# A helical minibinder against a Hoeflea toxin

The starting design was a 93-residue minibinder that laid its second and third helices, and the loop between them, against a toxin from Hoeflea. All structures and effects on binding described here were computed, not measured.

Target sequence, possibly one domain of the toxin: MIRPVYTRLALRDLGNIHAWSVEHFGADQADLYLRQIGATLERAAGAPGFLRDASSVRPGLMKVLAGSHVAYVLSEPGSFRVIRILHGRMDPARWV

Starting design: MLKKYKKIFKKLLKEVEKALKTYKTKEEKKKAISDVVDILFELGMKLIFPPGYLDENEERPSPPTYEEEKKINKAFFEFDEILFKLYKKVEKQ

On binder helix 2, F41 and M45 covered target strand residue L65, while D38 paired with target R52. Helix 3 ran from Y66, beside target W20, H24 and F25, past the target's G67–S68 loop to a salt bridge between D80 and target R43. Side chains from both helices, including I33, V37, L83, F84 and Y87, surrounded target F50.

Each design was compared with the best one so far, called the reference.

## F77L+E81F

In helix 3, F77 lay against target Y33, Q36, A66 and G67, whereas E81 only grazed target R43. The double replacement ranked worse than the starting design. No reliable pose emerged, so the loss of aromatic packing was only a possible explanation.

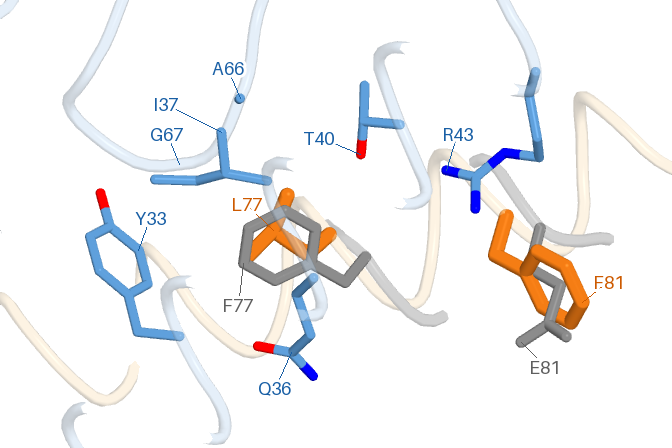
F77L+E81F near target Y33, Q36, R43, A66 and G67, with old side chains gray, new ones orange and target residues blue. Throughout, dashed lines are the polar contacts of just the one model drawn; the description keeps to bonds found in a majority of the models.

## Y66N+F84L

Two rings on helix 3 were replaced: Y66, which met target W20, H24 and F25, and F84, which met target R43, A47 and F50. Predicted binding was greatly reduced. The binder could not be placed with confidence, perhaps because both ends of the helix had lost contact area.

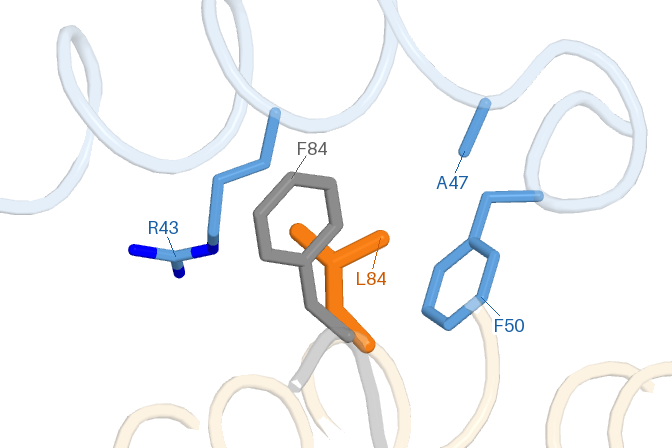
F84L beside target R43, A47 and F50.

## F84H

Histidine alone replaced the phenylalanine lying against target R43, A47 and F50. This design ranked better and became the reference. H84 still touched target R43 and F50 and added a hydrogen bond to the backbone of that arginine, suggesting that the site suited a flat ring with a polar edge.

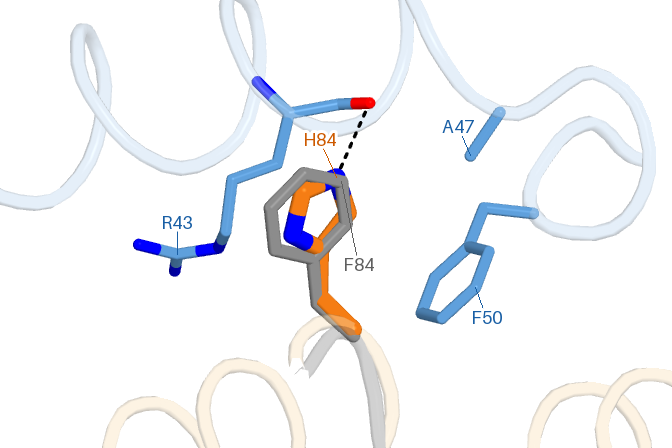
F84H beside target R43, A47 and F50.

## F41L+N73S

F41 in helix 2 rested on target R52, K63, V64 and L65. N73 in helix 3 touched target G67 and hydrogen-bonded to the side chain and backbone of target S68. Shrinking both was computed to be highly unfavorable. The pose was uncertain, but the smaller residues may have fallen short of their partners.

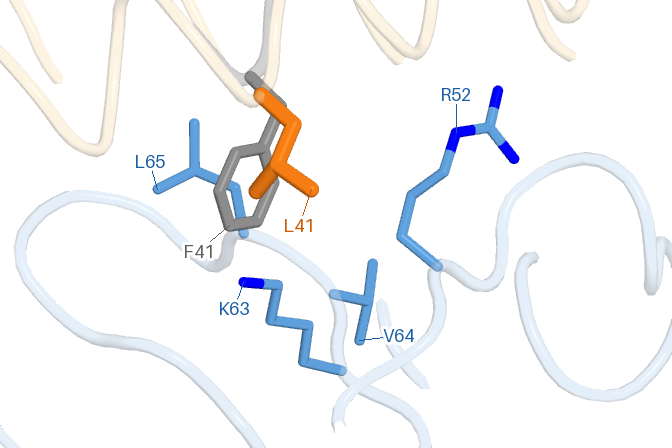
F41L with target R52, K63, V64 and L65.

## F49H+D80I

Loop residue F49 contacted target S68, H87, G88 and R89, while D80 in helix 3 paired with target R43 and touched target F50. The design ranked worse. It adopted a different pose, with H49 against target R8 and I80 lacking a stable partner. Either original residue may have helped to orient the binder.

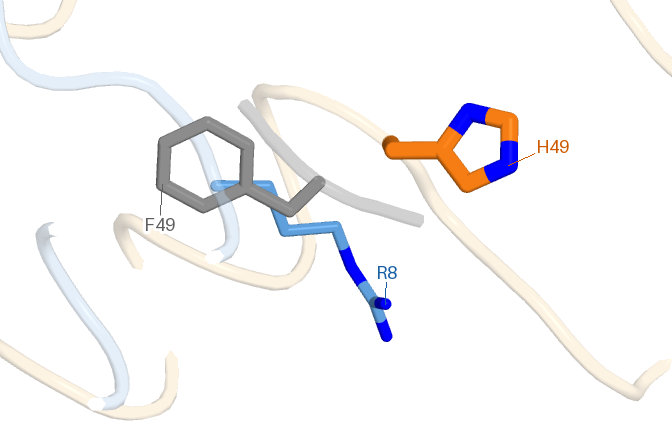
F49H near target R8, with the old binder laid onto the new pose.

## G44Q+D55G

G44 in helix 2 scarcely reached target L65, and loop residue D55 had no lasting contact. Together the replacements were predicted to boost binding greatly, and both entered the reference. Q44 lay against target L65 and hydrogen-bonded to the backbone of target G67, while G55 stayed out of contact. Glutamine probably filled a gap, outweighing losses such as the bond from N73 to the target S68 backbone, although this design alone could not separate the two replacements.

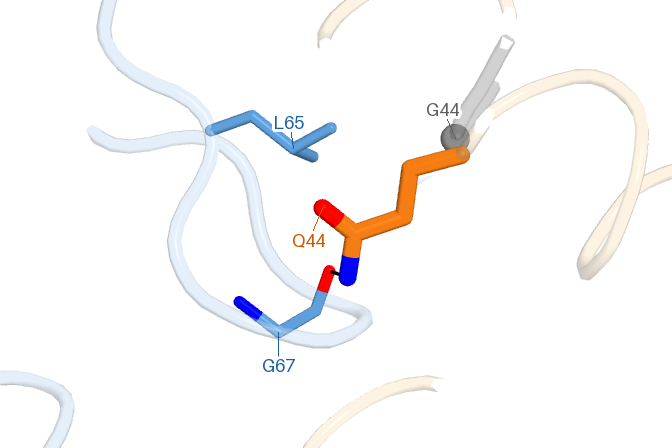
G44Q with target L65 and G67.

## E42D+K70M

E42 in helix 2 formed a salt bridge with target R52, and K70 in helix 3 leaned on target Q29. Predicted binding was improved, and both replacements were carried forward. D42 preserved the salt bridge, while M70 reached target F25 as well as Q29. A less flexible acid, a nonpolar chain beside the aromatic ring, or both may have helped.

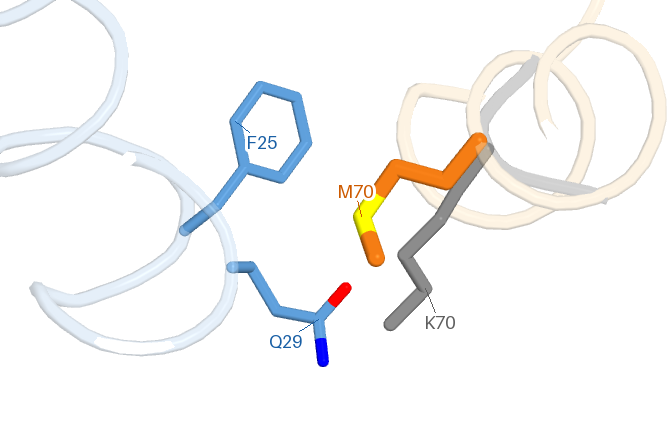
K70M with target F25 and Q29.

## F49R+H84L

F49 spanned target S68, H87, G88 and R89, and H84 held its hydrogen bond to the target R43 backbone. This design ranked far worse. R49 traded the ring's packing for a hydrogen bond to the backbone of target G88. L84 still touched target R43 and F50 but could not supply histidine's bond. Either loss could have mattered.

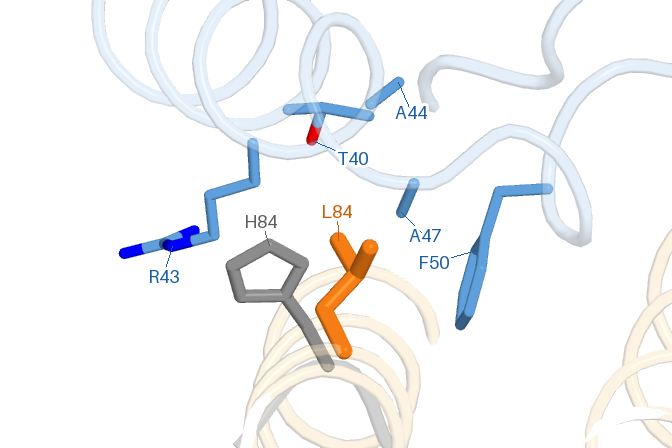
H84L among target T40, R43, A44, A47 and F50.

## F41L+D42A

These neighbors in helix 2 shared target R52: D42 paired with its charge, and F41 lay against it and target K63 and L65. Replacing them was predicted to weaken binding sharply. L41 retained only target L65, and A42 had no consistent partner, so reduced packing and the missing salt bridge were both plausible causes.

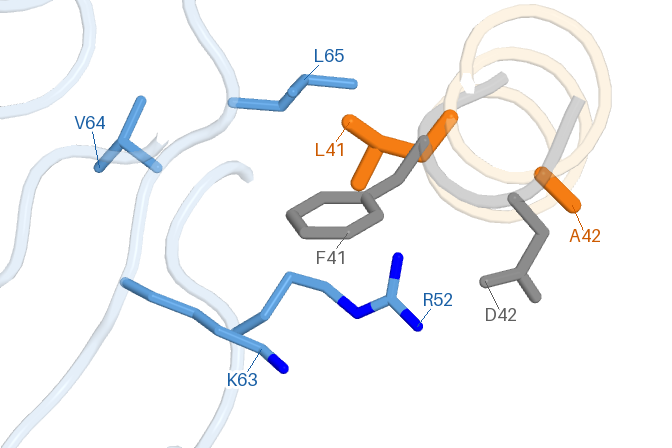
F41L+D42A with target R52, K63, V64 and L65.

## E69T

E69, early in helix 3, hydrogen-bonded to target S68. With threonine there, the design ranked worse. T69 hardly reached the serine, and F77 moved from target Y33, A66 and G67 toward target A39 and R43. Glutamate's length apparently allowed a bond that helped to seat the helix.

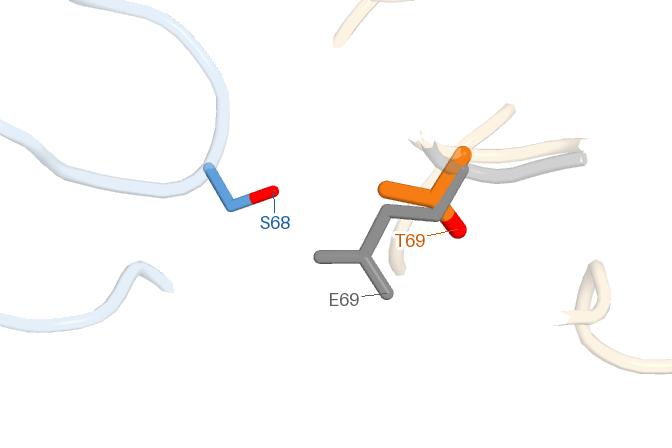
E69T beside target S68.

## S34H

S34 in helix 2 sat against target G49 and hydrogen-bonded to its backbone. Histidine was computed to be unfavorable. It touched target G49 and F50 without that bond, and Y87 and K88 lost their bonds to the target backbone at G49 and G46, respectively. The ring was probably too bulky for such a close approach.

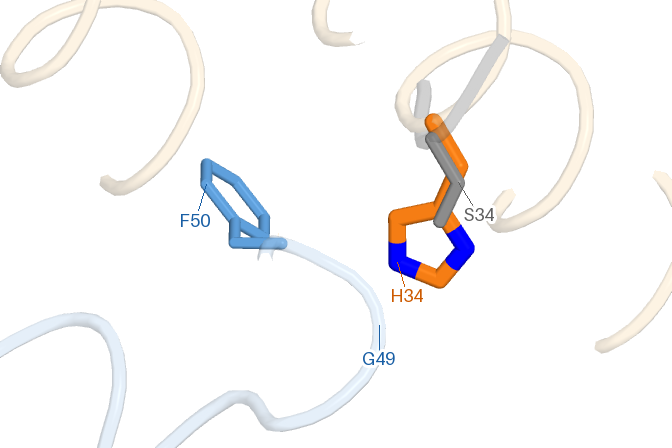
S34H beside target G49 and F50.

## Q44A

Alanine replaced the glutamine that linked target L65 and the backbone of target G67. Predicted binding was greatly reduced. A44 only brushed target L65, and the return of the bond between N73 and the target S68 backbone did not compensate. This single replacement pointed to Q44 as the main source of the gain from G44Q+D55G.

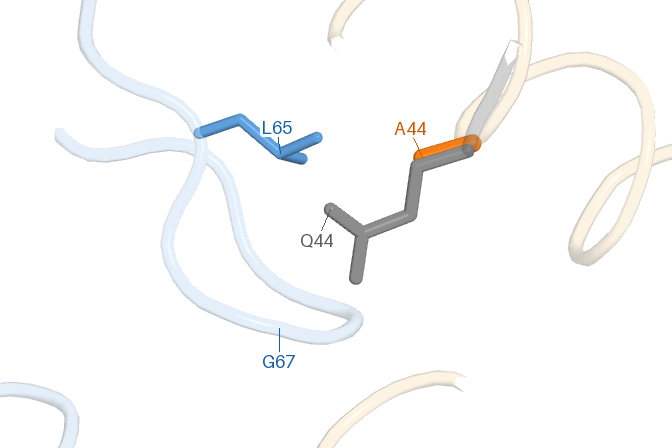
Q44A with target L65 and G67.

## N73W+F77L

In the middle of helix 3, N73 met target G67 and S68, and F77 nestled among target Y33, Q36, I37, A66 and G67. The design ranked far worse and yielded no dependable pose. Tryptophan may have crowded the target loop while leucine underfilled the adjacent site.

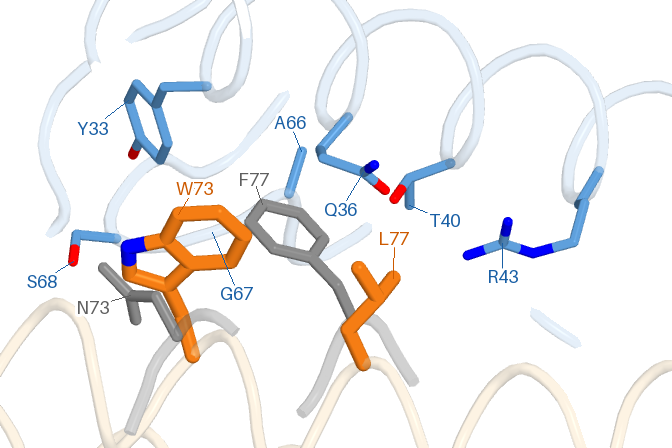
N73W+F77L near target Y33, Q36, A66, G67 and S68.

## E69D+F77D

Aspartate replaced both E69, the partner of target S68, and F77, which lay between the target's Y33–I37 helical segment and its A66 and G67. The pair was predicted to diminish binding markedly. In a shifted pose, D69 lost contact, while D77 touched target Q36, hydrogen-bonded to target T40 and paired with target R43. These polar contacts seemed a poor exchange for the ring's packing and glutamate's reach.

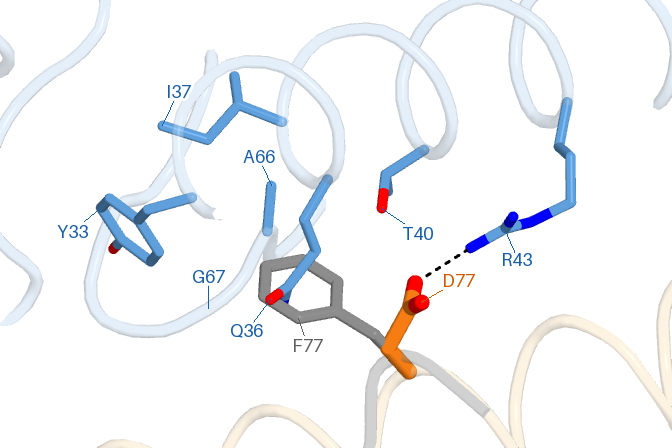
F77D among target Y33, Q36, I37, T40, R43, A66 and G67.

## Q44V

Valine took the place of Q44, which touched target L65 and bonded to the target G67 backbone. Predicted binding was reduced. V44 kept the leucine contact but not the hydrogen bond. Since alanine had given up nearly all of both at greater cost, packing and bonding each appeared to contribute.

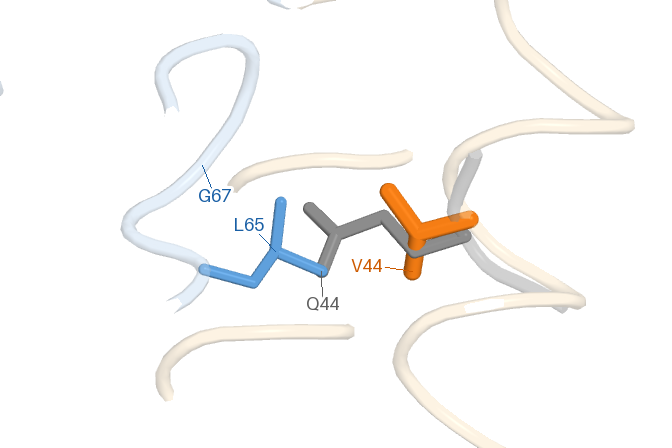
Q44V with target L65 and G67.

## Y66K+H84K

Lysines replaced Y66, beside target W20, H24 and F25, and H84, beside target R43 and F50. The combination was computed to be highly unfavorable. No trustworthy pose was available to explain this, though lost ring packing and repulsion between K84 and target R43 were both possible.

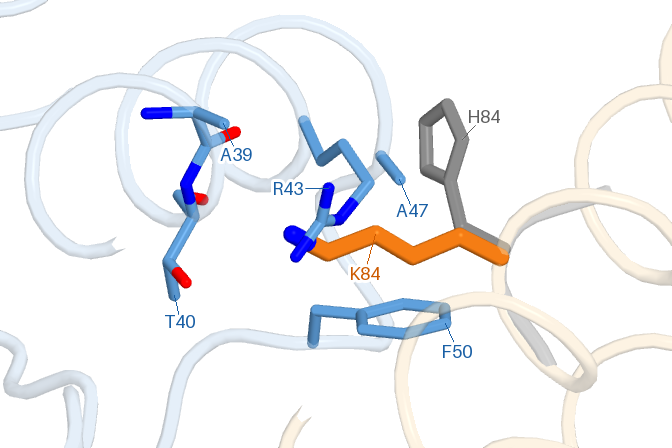
H84K near target A39, T40, R43, A47 and F50, with the variant laid onto the earlier design's pose.

## P50W+M70V

Loop residue P50 made glancing contact with target R89, and M70 lay across target F25 and Q29. This design ranked worse. W50 found no regular partner, V70 kept only target F25, and F49 lost target H87. Valine's shorter reach, or a loop altered by removing proline, could have been responsible.

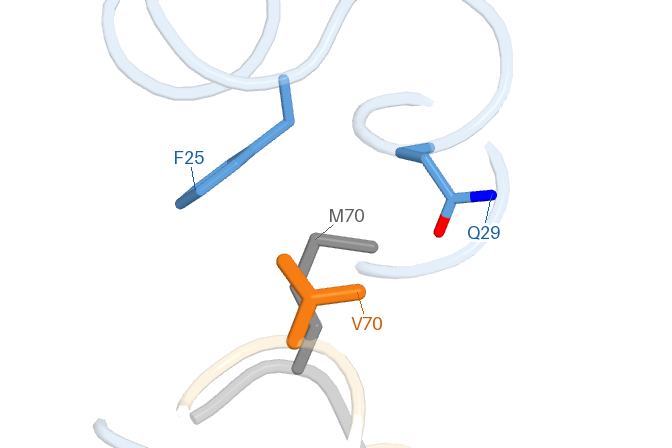
M70V with target F25 and Q29.

## D42L+E69K

Two acids were replaced: D42, paired with target R52, and E69, bonded to target S68. The change was predicted to weaken binding severely, and the binder's placement became uncertain. Leucine could not form the salt bridge, nor could the lysine side chain accept a hydrogen bond, which may have accounted for the result.

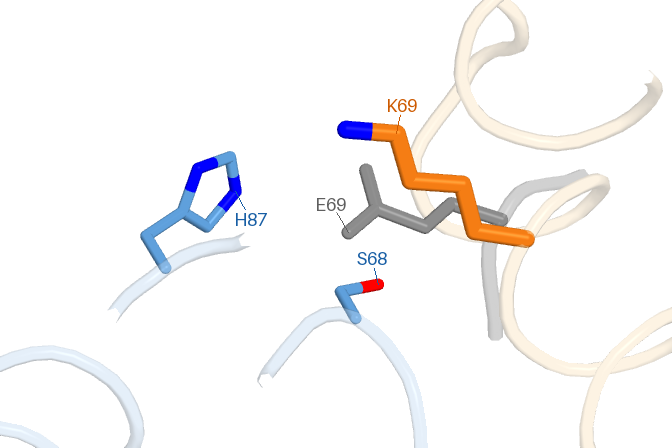
E69K near target S68 and H87.

## L83M+Y87W

Late in helix 3, L83 touched target F50, while Y87 covered target A47, G49 and F50 and bonded to the glycine's backbone. Predicted binding was essentially unchanged, and the reference was retained. M83 kept its contact and W87 added target P48, but the bonds from positions 87 and 88 to the target backbone disappeared. The gains and losses may have cancelled.

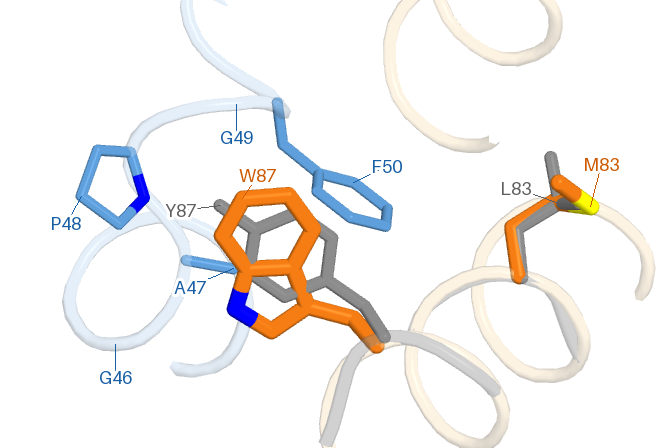
L83M+Y87W along target G46, A47, P48, G49 and F50.

## The final design

The best design was the one reached with E42D+K70M, which in full carried E42D+G44Q+D55G+K70M+F84H. It ranked far better than the start, and its interface was predicted with confidence.

Final sequence: MLKKYKKIFKKLLKEVEKALKTYKTKEEKKKAISDVVDILFDLQMKLIFPPGYLGENEERPSPPTYEEEMKINKAFFEFDEILHKLYKKVEKQ

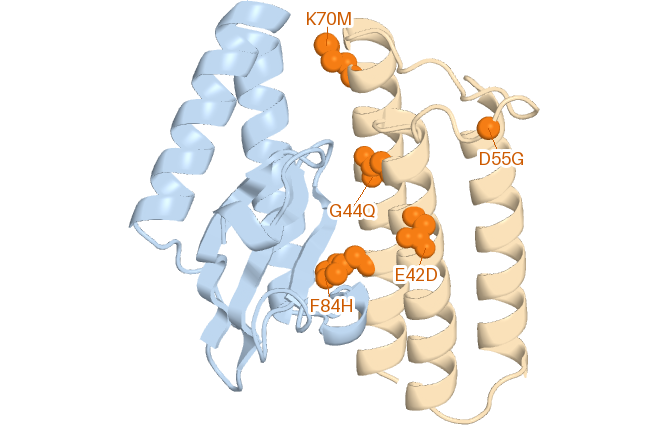
The final complex, with the target pale blue, the binder pale orange and side chains that differ from the start as orange spheres.

## What this target wants from a binder

The predictions favored side chains that combined packing with a hydrogen bond to the target backbone: glutamine at binder position 44 for target G67, histidine at 84 for target R43, and a small serine at 34 for target G49. They also preferred glutamate at 69, long enough to reach target S68. Single replacements supported each of these choices.

Less directly, paired replacements favored aromatic rings at binder positions 41, 49, 66 and 77, methionine at 70, asparagine at 73, and acids at 42 and 80 facing target R52 and R43. Nonpolar side chains surrounded target F50, where methionine at binder position 83 and tryptophan at 87 were tolerated together.

The predictions argued against shrinking the aromatic residues or exchanging them for charged ones, removing the acids opposite the target's arginines, shortening side chains 44 and 69, and adding bulk at 34 or 73, where the binder lay close to the target backbone.